# Shaping a minibinder against an NADPH-dependent FMN reductase

The target is an NADPH-dependent FMN reductase from Actinomycetes.

Target sequence: MGHHGTISRTTLVIGNPRPGSRTRAVAEELARALVSQTGRHDATTHVIDLAEHASELVDASGGHRDRYAIPADVEVVIVATPVYKSSFTGLLKLFLDQLPPGGLARVVAVPVSVSASLAHKLVADLHLRPVLAELGASLPVPSLLVEEAELGAVPELAREWAGRYAPVVAATVAALRQPAEATAV

Starting binder sequence: SLSYRESSRALAAFIRRVARERGLSEEEAKAQIAELLARKARAEGYDNLALGGDFPYVDPKGRLNFLLQNRKGKKRVFSIALSEFRRRR

Predicted structure:
Amino acid sequence: MGHHGTISRTTLVIGNPRPGSRTRAVAEELARALVSQTGRHDATTHVIDLAEHASELVDASGGHRDRYAIPADVEVVIVATPVYKSSFTGLLKLFLDQLPPGGLARVVAVPVSVSASLAHKLVADLHLRPVLAELGASLPVPSLLVEEAELGAVPELAREWAGRYAPVVAATVAALRQPAEATAV
Amino acid sequence: SLSYRESSRALAAFIRRVARERGLSEEEAKAQIAELLARKARAEGYDNLALGGDFPYVDPKGRLNFLLQNRKGKKRVFSIALSEFRRRR
């Protein structure tokens, strides 16, 4: 049946306000490279494209949160955003604000951004990583920060990133995950 | 990840100091940090933040020090002094 690879459950959170974005494509390519390096044969990738949930995200009742919830068994969350106003998007902020304190405490987070310039690329990381850390995420590896001029090279960039950092992600997942164990005492 | 949180607090404190002293919002201060780093690093292909023990940190001269990396993974330190920030407007 299943066996314990280093990574089996990845979720992508896509902060672009339009569905099927270039930001999503970058995140999917990174997830493919990550799983290729360290995934189990039964690894799954779940995608939360926040543009598909914009009306639900602004609904103060919170009655629809299950439609965009991160699965409870997640190991790695790739958090991907375009750069708007020198930061990540307000749509992504709405989502992150709904997570409880410590909501990412047992999760490895990998930030991803797509931006028009090197300065925007660097500033996006300055904004996003602290928020994910505040939510309790482990951030053991550098972000994948992509300029729009580099989009044609994303498959290569993702493979190079995974070759360098996927082992670190997998080791951190193993360290954070408590064994699922049925113990009758 | 404890090392990252300590470095993140040092960065946040530096950003608040710049914002106060230059009349900037914290967002404007972060933008100027990124612009200064990009200007210092672009010609040599240092185009991504790197992780390293104590980075980013503020040294005894009050300079903010970042570790950047190039596509080959080579790392280099880039420093920003408070004097390099411009006032709002």
């Amino acid at each position: 049946m299943g066996h314990h690879g280093t990574i089996s459950r990845t979720t992508l959170v896509i902060g672009n306000p339009r569905p099927g974005s270039r930001t999503r494509a970058v995140a999917e390519e990174l997830a493919r490279a990550l799983v290729s390096q360290t995934g189990r044969h039964d690894a799954t990738t779940h995608v939360i494209d926040l543009a598909e949930h914009a009306s639900e995200l602004v609904d103060a009742s919170g009655g629809h949160r299950d439609r965009y919830a991160i699965p409870a068994d997640v190991e790695v969350v790739i958090v991907a955003t375009p750069v708007y106003k020198s930061s990540f998007t307000g749509l992504l902020k709405l989502f992150l604000d709904q997570l409880p304190p410590g909501g990412l405490a047992r999760v490895v987070a990998v930030p991803v951004s797509v931006s028009a310039s090197l300065a925007h690329k660097l500033v996006a990381d300055l904004h996003l990583r602290p928020v994910l850390a505040e939510l309790g995420a482990s951030l053991p590896v550098p972000s994948l920060l992509v300029e729009e001029a580099e989009l044609g090279a994303v498959p290569e960039l993702a493979r190079e990133w995974a070759g360098r950092y996927a082992p670190v992600v997998a080791a951190t997942v193993a360290a954070l995950r408590q064994p699922a164990e049925a113990t009758a005492v | 990840s404890l090392s990252y949180r300590e470095s993140s607090r040092a960065l946040a404190a530096f950003i608040r100091r710049v914002a106060r002293e230059r009349g900037l919002s914290e967002e404007e201060a972060k933008a100027q940090i990124a612009e200064l780093l990009a200007r210092k690093a672009r010609a040599e292909g240092y185009d991504n933040l790197a992780l390293g023990g104590d980075f980013p940190y503020v040294d005894p001269k009050g300079r903010l020090n970042f570790l950047l990396q190039n596509r080959k993974g080579k790392k280099r330190v880039f420093s920003i002094a408070l004097s390099e920030f411009r006032r709002r407007r």

Every structure and every effect on binding described here comes from computation, not from measurement.

## The binder's helix 2 and sheet

Q: What happens when the starting binder takes Lys30→Trp in helix 2 and Gln69→Val in strand 3?

A: The pair is predicted to be advantageous, and this variant becomes the template, the design on which further mutations are made. Lys30 lay against target His127, and the broad tryptophan ring reaches Val123 as well. Val69 gives up glutamine's hydrogen bond to target Tyr165. Elsewhere, binder Tyr4 gains a hydrogen bond to target Arg129, and binder Leu37 replaces Ala34 against target Leu122. Added nonpolar contact may explain the gain, but neither mutation can be credited alone.

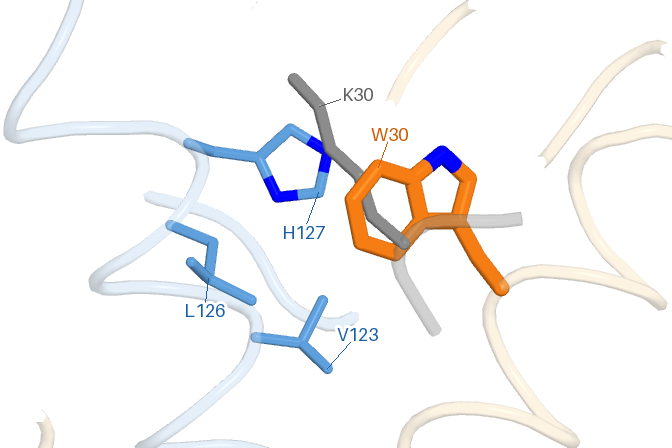
Lys30→Trp, with the old side chain in gray, the new one in orange and target Val123, Leu126 and His127 in blue. Each close-up shows one of several predicted models, with close polar atoms joined by dashes; the text follows the consensus of the predictions, so the two can differ.

Q: How does Asp47→Glu, in strand 1, affect the template?

A: It is predicted to be damaging. Asp47 forms a salt bridge with target Lys121, though it also sits near the like-charged Glu150. The longer glutamate loses that bridge, rests against target Leu118 and lies near both Glu147 and Glu150. Reach seems to matter as much as charge here.

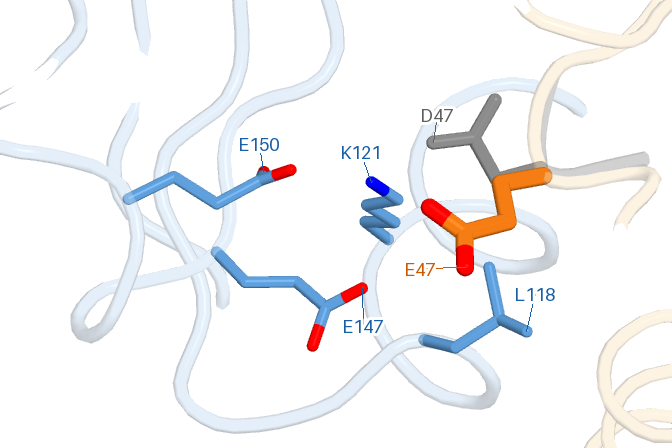
Asp47→Glu beside target Leu118, Lys121, Glu147 and Glu150.

Q: What about Ala34→Phe in helix 2, together with Asp47→Asn?

A: This combination is predicted to be severely damaging, and the variant cannot be placed reliably on the target. In the template, Ala34 sits against target Ala119 and Val123, where a phenyl ring may not fit. Asparagine also lacks the charge that pairs with target Lys121. Either mutation could be responsible.

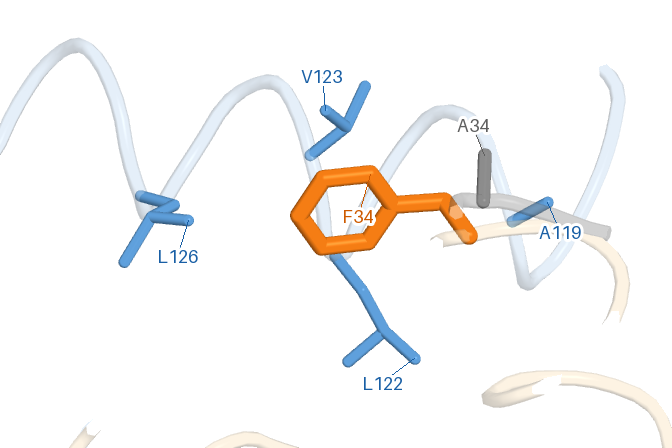
Ala34→Phe with target Ala119, Leu122, Val123 and Leu126.

Q: How does the binder fare with Trp30→Leu and, in strand 1, Asn48→Leu?

A: Together they are predicted to be damaging. Leu30 keeps tryptophan's contacts with target Val123 and His127 and adds Leu126. Leu48 still touches target Leu145 but cannot make asparagine's hydrogen bond to the backbone of Ser143. That bond is a plausible loss, although the smaller side chain at 30 may also contribute.

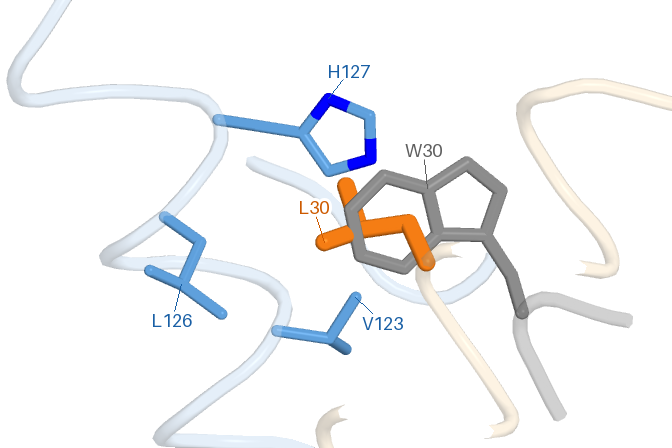
Trp30→Leu with target Val123, Leu126 and His127.

Q: What does Ala34→Ile do on its own?

A: The mutation is predicted to be damaging. Isoleucine meets the same target residues as alanine, Ala119 and Val123, so its bulk brings no new partner. Binder Val69 picks up target Pro142, but binder Tyr4 loses its hydrogen bond to Arg129 and its contact with Leu139. The branched side chain may be nudging the whole binder out of position.

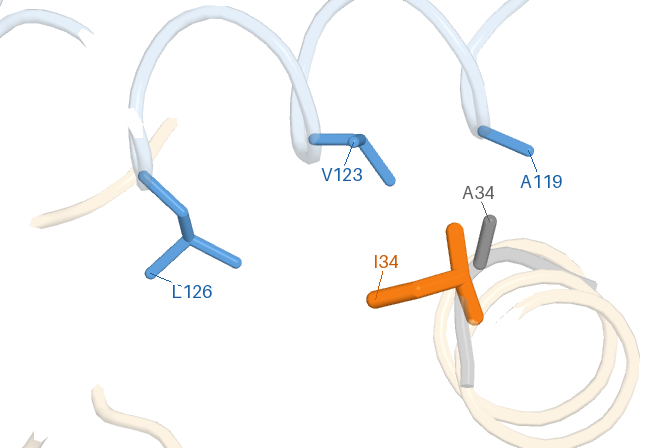
Ala34→Ile with target Ala119, Val123 and Leu126.

## Around strand 1 and the loop after strand 3

Q: What follows from Asn48→Ser combined with the loop mutation Arg71→Lys?

A: A damaging effect is predicted. Lys71 keeps arginine's backbone hydrogen bond with target Arg164 and adds a salt bridge to Glu150. The short Ser48, however, loses the bond to target Ser143 and only grazes Leu122 and Leu145. The new charge pair apparently cannot offset what is lost, though the two mutations are not separated.

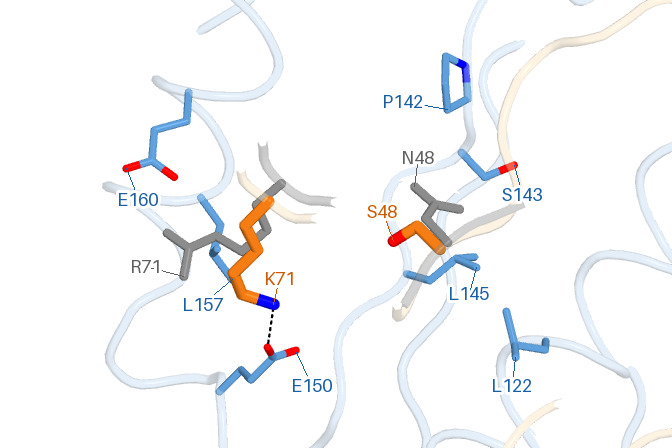
Arg71→Lys and Asn48→Ser among target Leu122, Pro142, Ser143, Leu145, Glu150, Leu157 and Glu160.

Q: What if Asp47→Tyr is paired with Lys72→Asp in the same loop?

A: This variant's mutations are predicted to be damaging. Tyr47 gives up the salt bridge to target Lys121 and makes only glancing contact with it, Leu118 and Leu122. Asp72 might seem a natural partner for target Arg164, yet it hardly meets that residue, and the backbone hydrogen bond made by Lys72 disappears. Both positions lose a polar link.

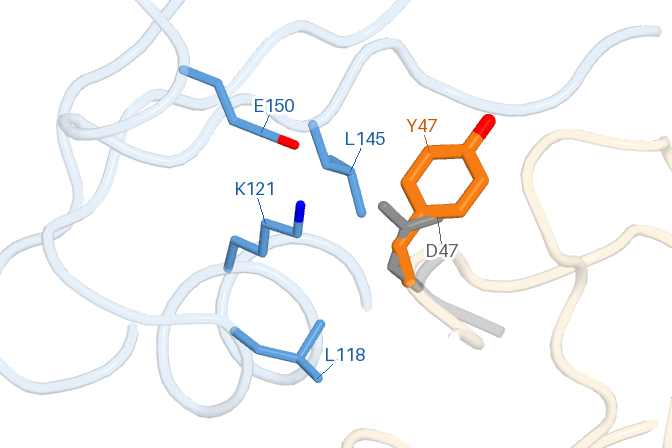
Asp47→Tyr with target Leu118, Lys121, Leu145 and Glu150.

Q: How does Leu37→Arg, in the neighboring helix 2, turn out?

A: It is predicted to be severely damaging, and no dependable binding arrangement emerges. Leu37 rests on target Leu122 in a nonpolar patch. Arginine would probably have to bury its charge there, shedding water without finding an acidic partner.

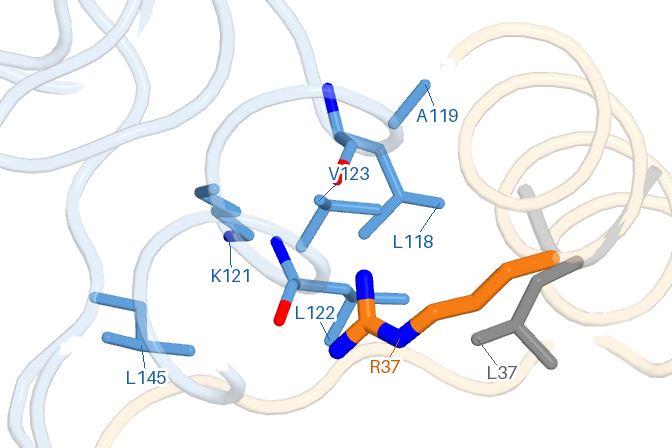
Leu37→Arg, overlaid on the template's pose, with target Leu118, Ala119, Lys121, Leu122, Val123 and Leu145.

Q: What is the effect of Asn48→Glu alone?

A: Severe damage is predicted, with the binder's position on the target left uncertain. Asn48 hydrogen-bonds to the backbone of target Ser143 while lying against Leu145. Glutamate is longer, charged and unable to donate a hydrogen bond from its side chain. Along with the leucine and serine variants, this suggests a need for a neutral polar group of just the right length.

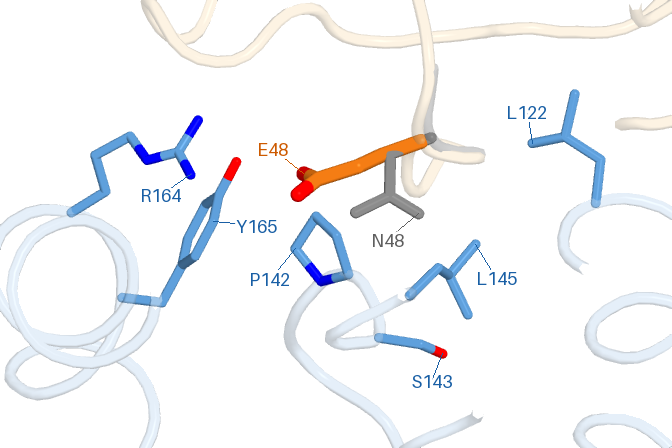
Asn48→Glu with target Leu122, Pro142, Ser143, Leu145, Arg164 and Tyr165.

## Helix 1 and the middle of the interface

Q: What do Tyr4→Phe and Arg5→Glu do in helix 1?

A: The pair is predicted to be damaging. Phe4 stays against target Arg129 and Ala133, but it has no hydroxyl, and both the hydrogen bond to Arg129 and the contact with Leu139 go. Glu5 replaces a salt bridge to target Glu134 with a faint contact between like charges. Either loss could loosen this helix's hold.

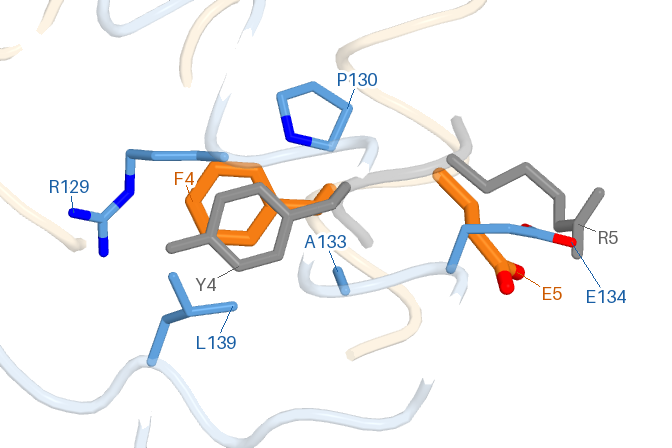
Tyr4→Phe and Arg5→Glu with target Arg129, Pro130, Ala133, Glu134 and Leu139.

Q: And Leu49→Arg, in strand 1?

A: This mutation is predicted to be severely damaging, and the complex can no longer be modelled with confidence. Leu49 nestles against target Leu122, Asp125 and Leu126. Although Asp125 could in principle pair with arginine, the flanking leucines probably call for a compact, nonpolar side chain.

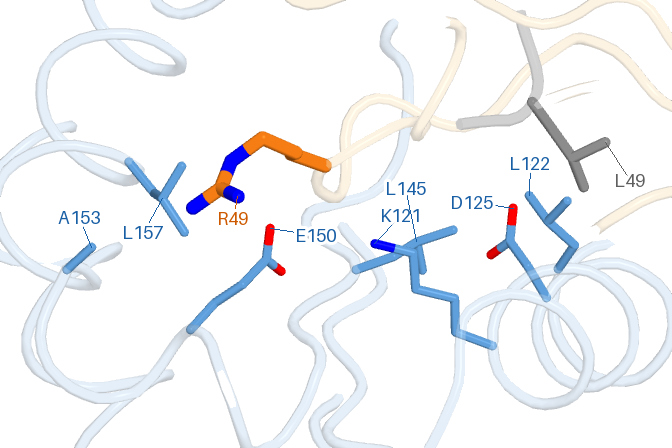
Leu49→Arg, overlaid on the template's pose, with target Lys121, Leu122, Asp125, Leu145, Glu150, Ala153 and Leu157.

## Along helix 2

Q: How does the template respond to Ala38→Val?

A: Valine is predicted to be severely damaging. Like alanine, it touches target Leu118 and Ala119, but binder Leu49 loses contact with target Leu122. The contacts alone hardly explain so large an effect. Valine branches right beside the backbone and may hold the two helices apart.

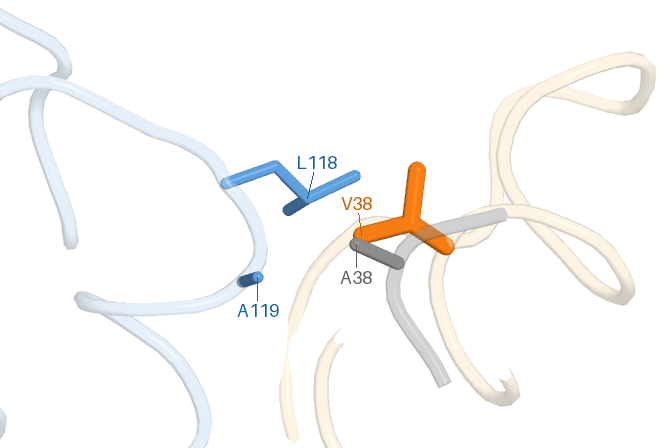
Ala38→Val with target Leu118 and Ala119.

Q: What comes of Ala34→Leu together with Asn48→Ile?

A: The prediction is that they are severely damaging, and no trustworthy fit to the target is found. Leucine adds bulk where Ala34 meets target Ala119 and Val123, while isoleucine cannot supply the side-chain hydrogen bond to target Ser143. Both positions have already proved sensitive, so the blame cannot be assigned to one.

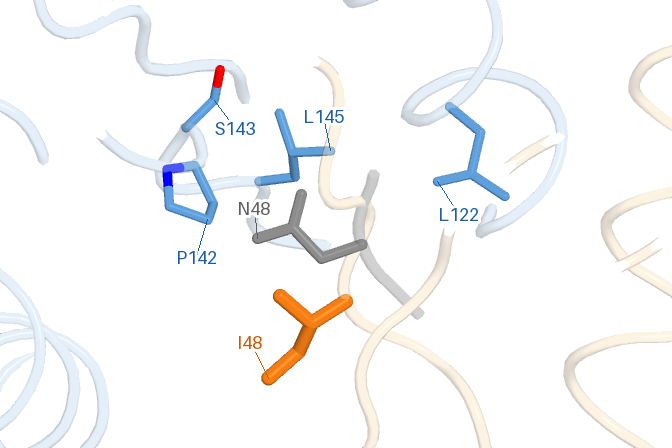
Asn48→Ile, overlaid on the template's pose, with target Leu122, Pro142, Ser143 and Leu145.

Q: What does Leu37→Phe bring?

A: It is predicted to be damaging, though less so than arginine. The ring keeps leucine's contact with target Leu122 and spreads onto Val123 and Leu126. Meanwhile, binder Phe66 loses its own contact with Leu126. Nonpolar chemistry seems to suit this position, but a larger residue may simply displace a useful neighbor.

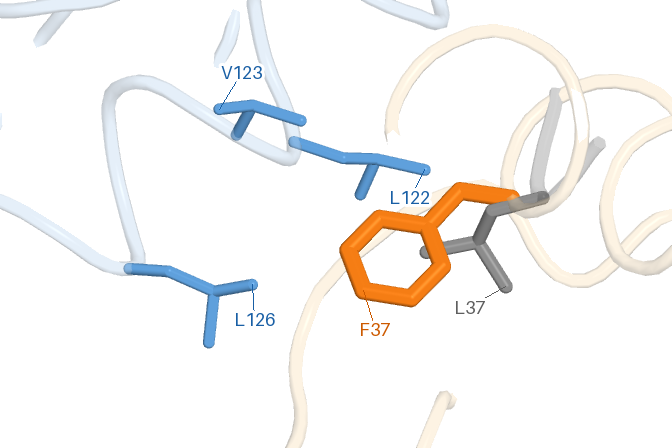
Leu37→Phe with target Leu122, Val123 and Leu126.

Q: What happens with Ala38→Met?

A: Methionine is predicted to be damaging. It only brushes target Leu118 and Ala119, where alanine sat snugly. Binder Leu68 gains target Leu122, while binder Ala34 loses Val123. The flexible chain may be able to bend out of a tight space, which would explain why it costs less than valine.

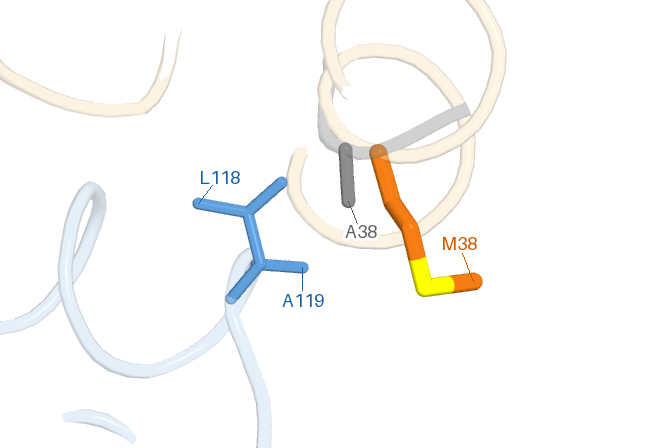
Ala38→Met with target Leu118 and Ala119.

Q: How does Ala34→Gly compare with the template?

A: It is predicted to be strongly advantageous, and this variant becomes the template. Without alanine's methyl group, the position has only slight contact with target Ala119 and Val123, and no new interaction accounts for the gain. Glycine usually destabilizes a helix, but here it may let the two helices settle together with less crowding. That would fit the setbacks in every variant with a larger residue at 34.

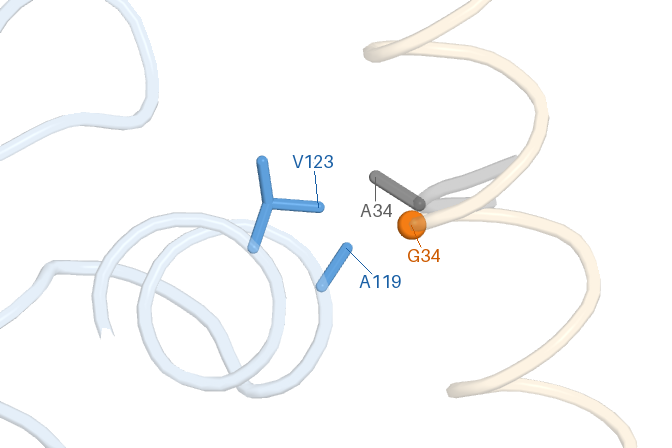
Ala34→Gly with target Ala119 and Val123.

Q: With Gly34 in place, what does Ala38→Leu do?

A: Leucine is predicted to be severely damaging. It meets target Leu118 and Ala119 as alanine does, but contacts shift far away. Binder Ser8 gains target Pro130 and binder Val69 gains Pro142, while binder Tyr4 loses Leu139 and binder Leu51 loses Val141. Extra bulk at 38 seems to tilt the binder.

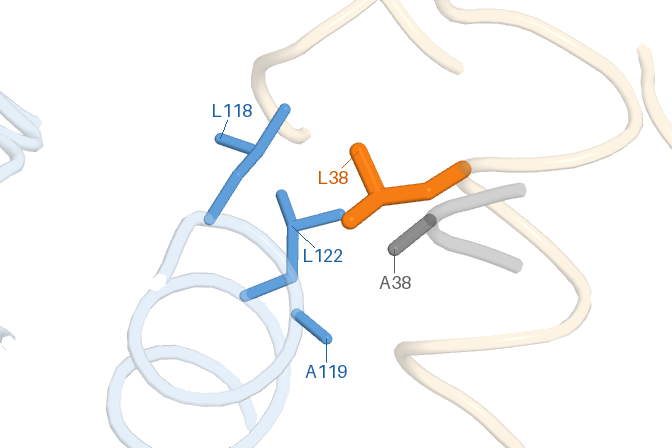
Ala38→Leu with target Leu118, Ala119 and Leu122.

Q: What is the result of Ala31→Glu?

A: The mutation is predicted to be advantageous and is carried forward. Neither residue makes a lasting contact with the target, and the only addition is between binder Tyr4 and target Pro130. The contacts do not really explain the gain, which may be an indirect effect on the helix or its surface charge.

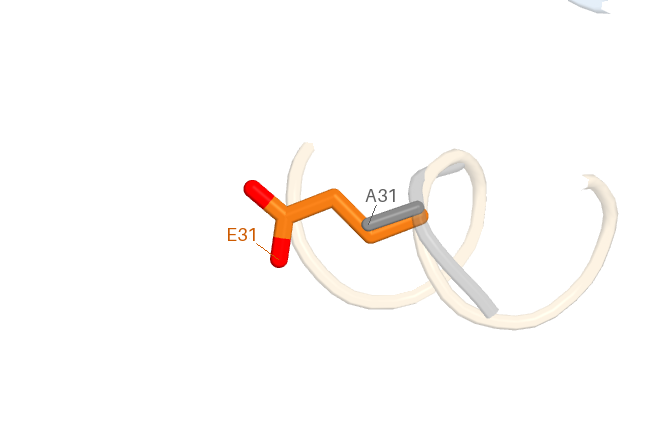
Ala31→Glu, with no target residue close enough to be drawn.

## What the target wants from a binder

The best design carries Lys30→Trp, Ala31→Glu, Ala34→Gly and Gln69→Val. It is predicted to be a large improvement on the start, and its interface is modelled with confidence.

Final binder sequence: SLSYRESSRALAAFIRRVARERGLSEEEAWEQIGELLARKARAEGYDNLALGGDFPYVDPKGRLNFLLVNRKGKKRVFSIALSEFRRRR

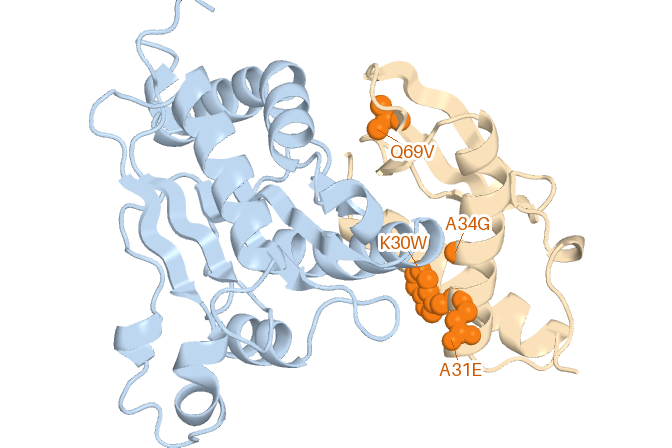
The whole final complex, with the target in pale blue, the binder in pale orange and the side chains that differ from the start as orange spheres.

The predictions favor a close, nonpolar fit along the target's helical surface from Leu118 to His127. On the binder, that means leucines at 37 and 49 against target Leu122, with Trp30 and Phe66 helping to cover Leu126. Where helix 2 passes target Ala119, they favor very small residues: glycine at 34 and alanine at 38. Glutamate is favored over alanine at 31, away from the contact surface.

Around this core, the predictions favor keeping the binder's polar links: Asp47 to target Lys121, Asn48 to the backbone of Ser143, Tyr4 to Arg129, Arg5 to Glu134, and the loop at 71 and 72 to Arg164. The evidence is most direct for 47 and 48, since the others were changed only in pairs.

They disfavor added bulk at binder positions 34 and 38, arginine at 37 or 49, an aromatic ring at 37, and glutamate at 47 or 48. On this surface, leaving room appears to count for more than touching additional residues.